Student: The target is a bacterial MaoC-like domain-containing protein: MARLLNESEMQQHIQNMEAGDRFITKSRVITKTDLELYAISTGDTHPMFLSEEQARDAGWKTQLVPGLLTFSIAVGLLIQSGFISDVKAFLGTDKVKFNSPVYPYDTIRVETEVLSKKQTKSGDWICSYKWIVRNQNDVAVAEGENT

The starting binder is a nanobody, numbered sequentially rather than by an antibody scheme: QVQLVESGGGLVQAGGSLRLSCAVSGRISSDYFMGWFRQAPGKEREFVATILWAGDTALYADSVKGRFTISRDTAKNMVFLQMNSLKIEDTALYYCAVGDVGVLLNRIKPSDINYWGQGTQVTVSS

Predicted structure:
């Protein structure tokens, strides 16, 4: 059961959300293991994600976390927190930007604001929200809008 | 495991200002939000303001927007509430509060709070 231990609004069904509502997830550390599993499972095996030497030769601090992995982990945080627990379909994302590099052992969290909520003729709800991924230094490393 | 001690309350005339402080001790998580609630006599505790410990995100109850400012000093483990343009209806016992993120921060309920302070009285006179 997806119900959390506390009785907080993070278990709220999408129909209880209102435009302007602000939700923030708990933090998660991104590890090299996360990076390697992503690369193998997707085939996105660019050397800058897997080779510290090649990433440093390109001017980076160490291996980069792929932007799409950061985005995927962010969606996972939203699901685990209960913000988007009863989703029939993920309809799309817009305005995705990767603003700053993310490295292994960075800690990220997701901050959201509900933009709109409307009901279809079939009675389903469509919710749009903006999201910002922030690291341990409060730097916005990624952002976008989901529906 | 977190302890909260409020200070800075007192008697002030309407239109005046007061600054509340909250000393936070114990293990402080980056996943905490800090905030202020207040309770007037015969009423339930109501949300006043919140700030994320890990960042600068702050949210306010509509009744205090533009008048109150929440801030924090992570080096000193302090949370502050600057209260300006005080009104008689701001009279209440003010509580420092700590809870875990993963809630709607613009609609925090008392049940979302893990740790409470003992409260500091603010009395606004005409």
């Amino acid at each position: 059961m997806a119900r959390l231990l506390n009785e907080s609004e993070m278990q709220q069904h999408i129909q209880n959300m209102e435009a302007g509502d602000r939700f923030i997830t708990k933090s998660r550390v991104i590890t090299k293991t996360d990076l390697e599993l992503y690369a193998i499972s997707t085939g996105d095996t660019h050397p800058m994600f897997l080779s510290e030497e090649q990433a440093r030769d390109a001017g980076w601090k160490t291996q980069l976390v792929p932007g799409l992995l950061t985005f995927s982990i962010a969606v996972g945080l939203l699901i685990q927190s209960g913000f988007i627990s009863d989703v029939k379909a993920f309809l799309g994302t817009d305005k995705v930007k990767f603003n700053s590099p993310v490295y292994p052992y960075d800690t990220i969290r997701v901050e959201t604001e509900v933009l709109s909520k409307k009901q279809t003729k079939s009675g389903d709800w469509i919710c749009s929200y903006k999201w910002i991924v922030r690291n341990q230094n409060d730097v916005a490393v990624a952002e976008g809008e989901n529906t | 495991q977190v302890q909260l001690v409020e200070s800075g309350g007192g008697l002030v005339q309407a239109g005046g200002s007061l600054r509340l402080s909250c000393a936070v001790s114990g293990r402080i998580s980056s996943d905490y939000f800090m905030g202020w609630f207040r309770q007037a006599p015969g009423k339930e505790r109501e949300f006043v303001a919140t700030i994320l410990w890990a960042g600068d995100t702050a949210l306010y109850a509509d009744s205090v927007k533009g008048r109150f400012t929440i801030s924090r000093d992570t080096a000193k483990n302090m949370v502050f509430l600057q209260m300006n343009s005080l009104k008689i209806e701001d009279t209440a016992l003010y509580y420092c509060a700590v809870g875990d993120v993963g809630v709607l921060l613009n609609r925090i309920k008392p049940s979302d709070i893990n740790y409470w302070g003992q409260g500091t009285q603010v009395t606004v006179s005409s």

Where do they meet?

Tutor: Mainly along target residues D21 to S27. The binder's CDR3 loop forms backbone hydrogen bonds with a target strand at R22 and I24. CDR1 meets target K26 and S27, while CDR2 reaches target E111 and D138. All structures and binding effects here are computed and would need experiments to confirm them. Each design is compared with the reference, the best design so far.

Student: Does L52->A leave binding unchanged?

Tutor: Yes, predicted binding is about the same. This CDR2 leucine rests against target I24, which alanine only grazes, so that contact appears dispensable. The reference keeps leucine.

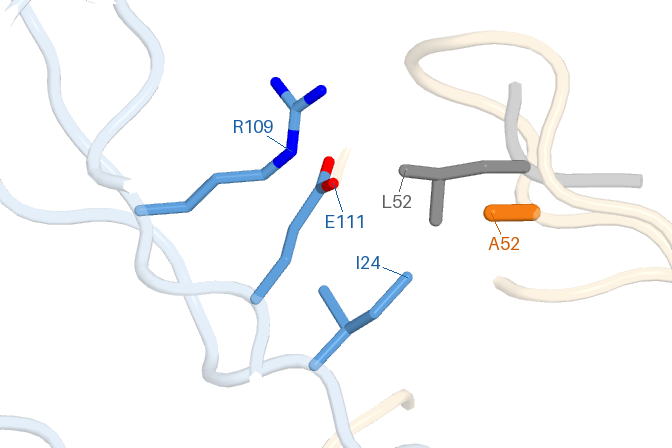
L52->A near target I24, R109 and E111, with the old side chain gray, the new one orange and target residues blue. These views use one predicted model apiece and draw its polar contacts as dashes; the text counts only contacts that most of the models share.

Student: Does G102->V disrupt association with the target?

Tutor: Yes, predicted association is severely disrupted. In CDR3, G102 makes a backbone hydrogen bond with target I24, and the valine design has no reliable pose. Branching so close to the backbone may hinder that pairing.

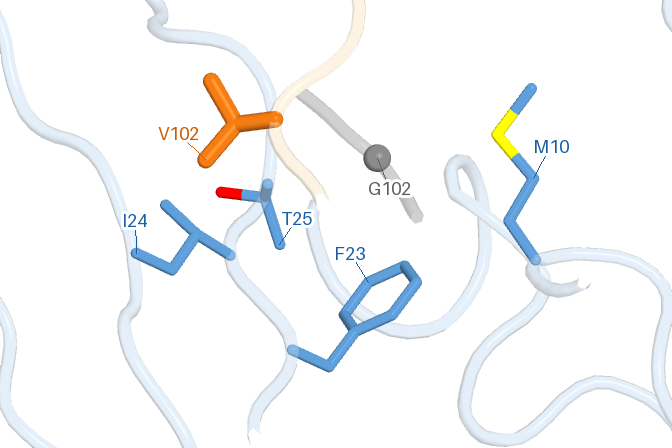
G102->V laid onto the earlier design's pose, near target F23, I24 and T25.

Student: Is binding lost with L104->P?

Tutor: Yes, predicted binding declines sharply. L104 in CDR3 lies against target D21 and F23, whereas the proline design cannot be placed confidently. Proline probably sacrifices packing and constrains the backbone where it follows the target strand.

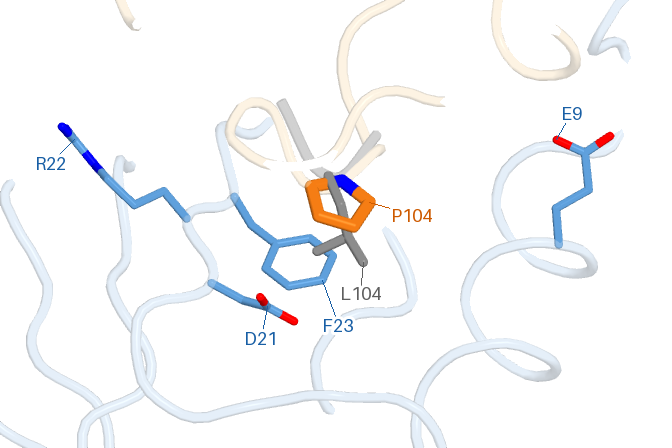
L104->P near target D21, R22 and F23.

Student: How would you rate V101->H for binding?

Tutor: Harmful, according to the prediction. This CDR3 valine nestles against target I24, T25 and K26. Histidine leaves the pose uncertain, perhaps because a polar ring fits that surface poorly.

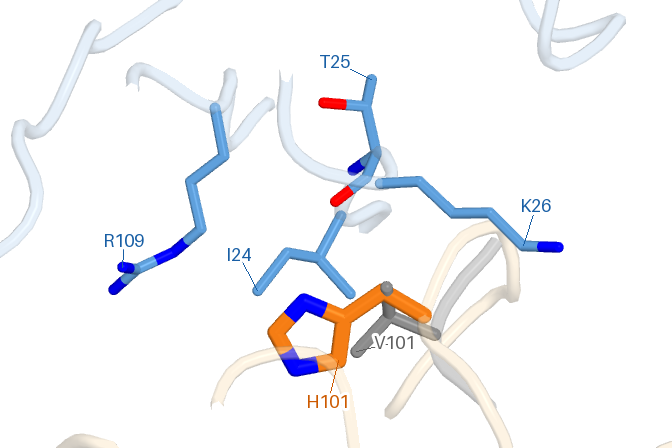
V101->H near target I24, T25, K26 and R109.

Student: Should D31->N go into affinity maturation?

Tutor: No, it is expected to undermine binding. D31 in CDR1 touches target K26 and S27, hydrogen bonding to both the backbone and side chain of S27. Asparagine retains only the K26 contact and the bond to the backbone. New bonds from binder G102 and K109 to target Q12 and Q11 apparently don't compensate. Losing negative charge near the target lysine may also matter.

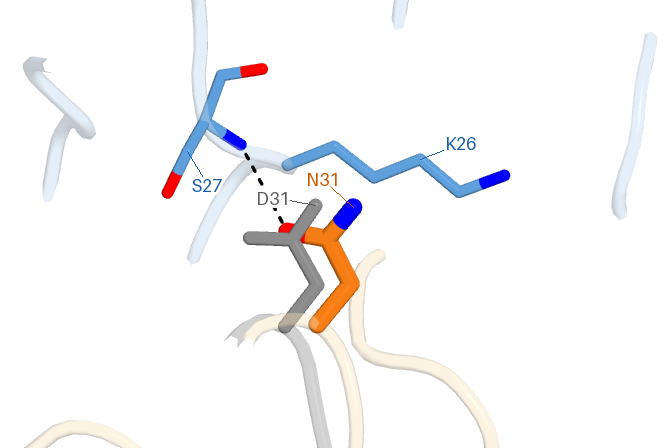
D31->N beside target K26 and S27.

Student: Is the D56->R design predicted to be the better binder?

Tutor: No, it is predicted comparable, so the reference stays. This CDR2 change removes a negative charge near target D138 and keeps the backbone bond to it, while binder T57 gains contact with target I24. The original repulsion seems to cost little.

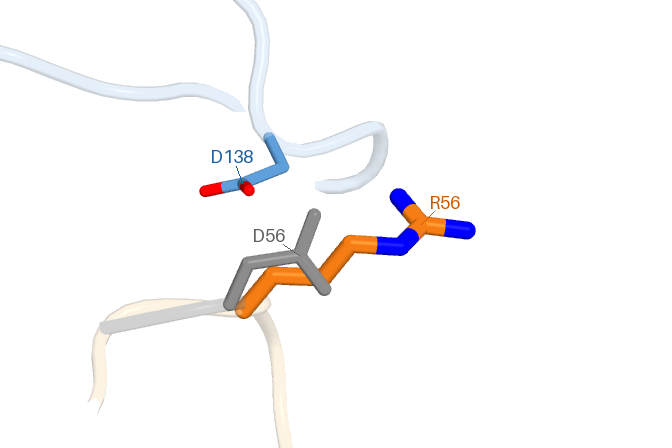
D56->R beside target D138.

Student: Does G102->N leave binding unchanged?

Tutor: No, predicted binding goes up, and this becomes the reference. Asparagine keeps the backbone pairing with target I24, fits against target T25, K26 and S81, and hydrogen bonds to the K26 backbone. Its own backbone bonds to target Q12, and binder V103 now pairs with target I24 too. Unlike valine, asparagine branches farther out and offers a polar amide, which may explain the difference.

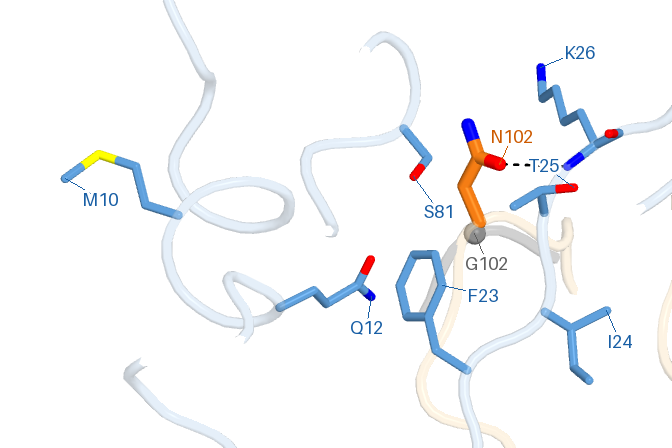
G102->N among target Q12, I24, T25, K26 and S81.

Student: Does D31->Y disrupt association?

Tutor: Yes, modelled association suffers greatly. Aspartate hydrogen bonds to target S27, but tyrosine yields no dependable pose. Its ring may be too bulky for this polar contact.

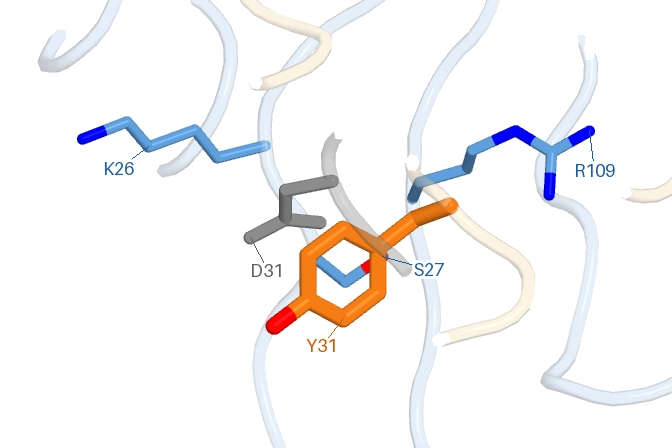
D31->Y near target K26, S27 and R109.

Student: Is binding lost with V101->L?

Tutor: No, a gain is predicted, and L101 joins N102 in the reference. Leucine touches target I24, T25 and K26 just as valine does, while binder N106 gains contact with target R22. The longer nonpolar side chain may fill the space better.

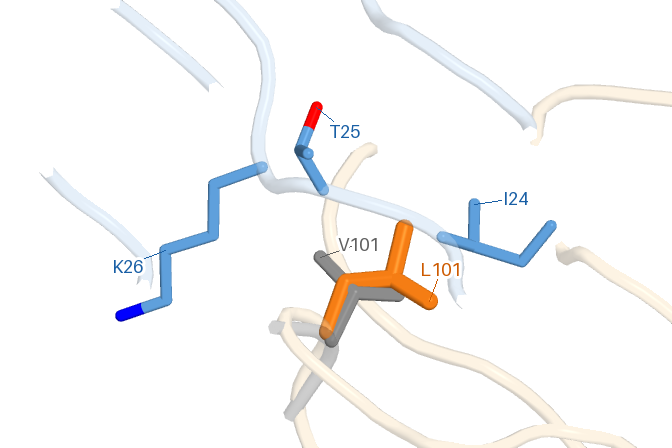
V101->L beside target I24, T25 and K26.

Student: How does G55->N rate as a change?

Tutor: Most likely harmful to predicted binding. This CDR2 glycine only brushes target R109 and D138. Asparagine touches and hydrogen bonds to D138, but binder D56 loses its bond to that residue, and binder T57 its bond to target E111. The new contact seems to unsettle its neighbours.

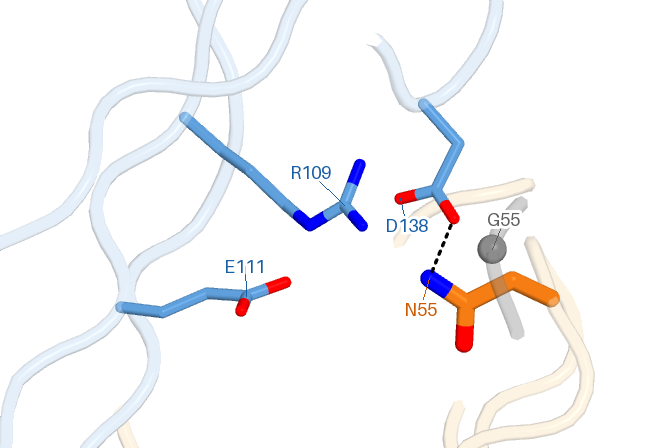
G55->N near target R109, E111 and D138.

Student: Should D56->W go into affinity maturation?

Tutor: It's optional, since computed binding is about the same. Tryptophan keeps the backbone bond to target D138 and leans against that residue, while binder D100 gains contact with target K26. The extra packing brings no evident benefit, and the reference keeps D56.

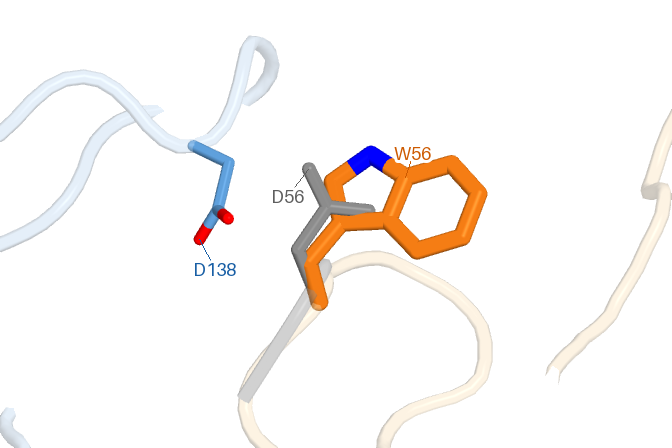
D56->W beside target D138.

Student: Is the D31->E design predicted to bind better?

Tutor: No, it is predicted worse. Glutamate preserves the charge, the contact with target K26 and the bonds to target S27. Binder N106 loses its packing against target R22, but the contacts don't clearly explain the decline.

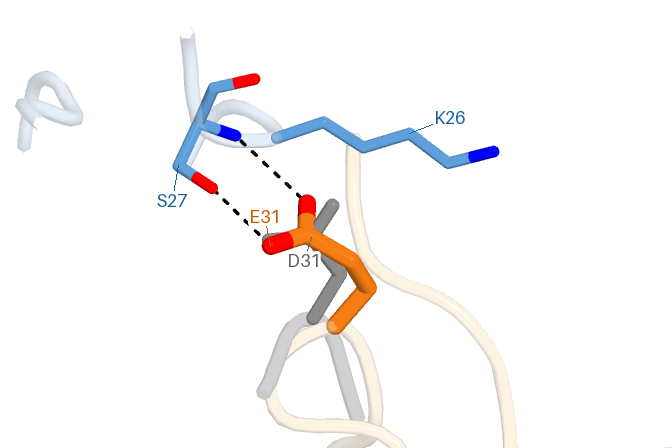
D31->E beside target K26 and S27.

Student: Does L101->K leave binding unchanged?

Tutor: No, predicted binding drops steeply. Lysine still lies against target I24, T25 and K26, but brings positive charge near target R109, which probably repels it. Binder D100 gains a salt bridge to target K26, yet binder T57 loses its bond to target E111, and binder N102 and N106 lose some packing.

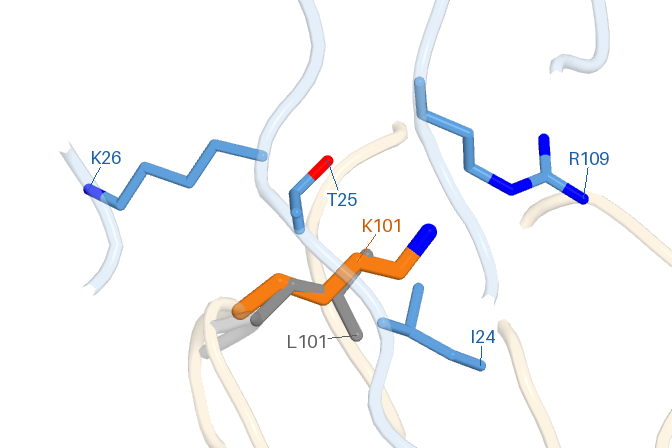
L101->K near target I24, T25, K26 and R109.

Student: Does R107->P disrupt association?

Tutor: Yes, a major disruption is predicted. This CDR3 arginine forms a salt bridge with target D21, and proline gives no trustworthy pose. The missing charge, a constrained backbone or both could be responsible.

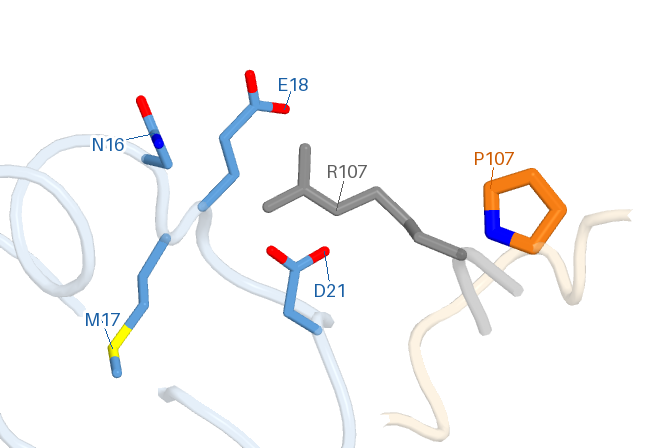
R107->P near target N16, M17, E18 and D21.

Student: Is binding lost with L101->I?

Tutor: Yes, computed binding falls a long way. Leucine sits against target I24, T25 and K26, while its isomer has no convincing placement. Exact shape may matter, though branching near the backbone can't be the whole explanation, because the starting valine shares it and makes those contacts.

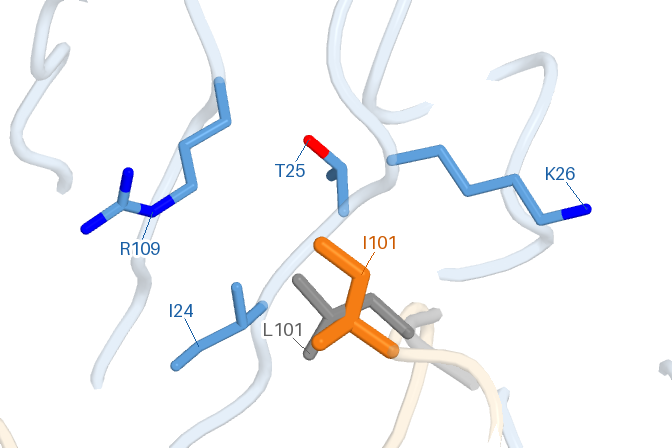
L101->I near target I24, T25, K26 and R109.

Student: How would you rate L104->Y?

Tutor: Beneficial, by prediction, and it becomes the reference. Leucine here touches target M17, D21 and F23. Tyrosine trades M17 for target F83, and binder D100 gains contact with target K26. An aromatic ring plausibly suits the two phenylalanines.

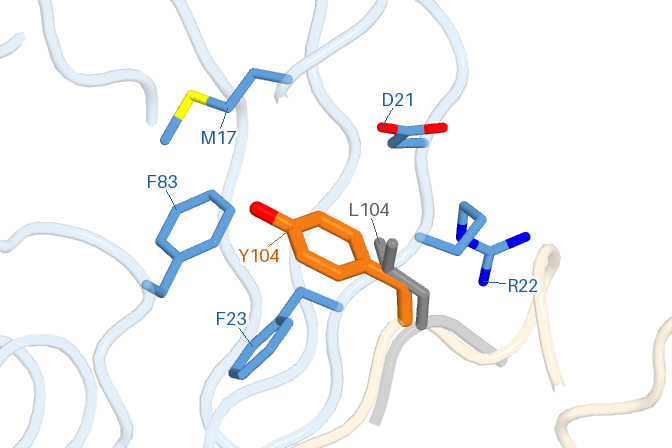
L104->Y among target M17, D21, F23 and F83.

Student: Which design is best overall?

Tutor: The one carrying V101->L + G102->N + L104->Y. It is predicted to bind far better than the start, with moderate confidence in its interface. Its sequence is: QVQLVESGGGLVQAGGSLRLSCAVSGRISSDYFMGWFRQAPGKEREFVATILWAGDTALYADSVKGRFTISRDTAKNMVFLQMNSLKIEDTALYYCAVGDLNVYLNRIKPSDINYWGQGTQVTVSS

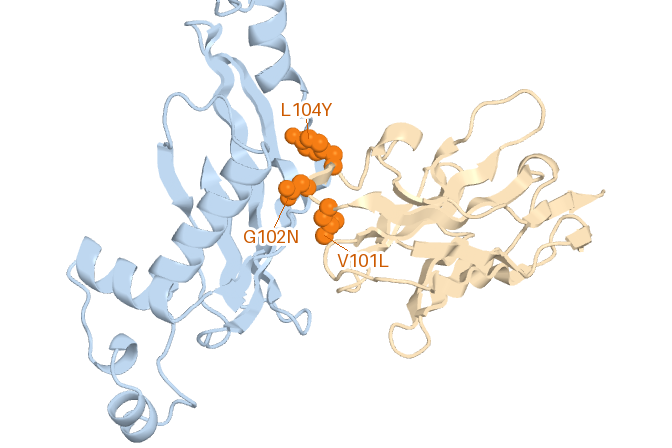
The final complex, with the target pale blue, the binder pale orange and side chains that differ from the start as orange spheres.

Student: So what does this target want from a binder?

Tutor: The predictions favor a CDR3 whose backbone pairs with target R22 and I24 through binder positions 102, 103 and 105. Along it, they favor nonpolar leucine at 101, hydrogen-bonding asparagine at 102 and aromatic tyrosine at 104, with N106 and positively charged R107 engaging target D21. Elsewhere in the binder, they prefer a short acidic aspartate at 31 and glycine over asparagine at 55, while 52 and 56 tolerate the replacements tried.

They argue against proline at 104 or 107, valine at 102, and histidine, lysine or isoleucine at 101. Even conservative changes at 31 and 101 can weaken predicted binding, so side-chain shape deserves as much attention as chemical class.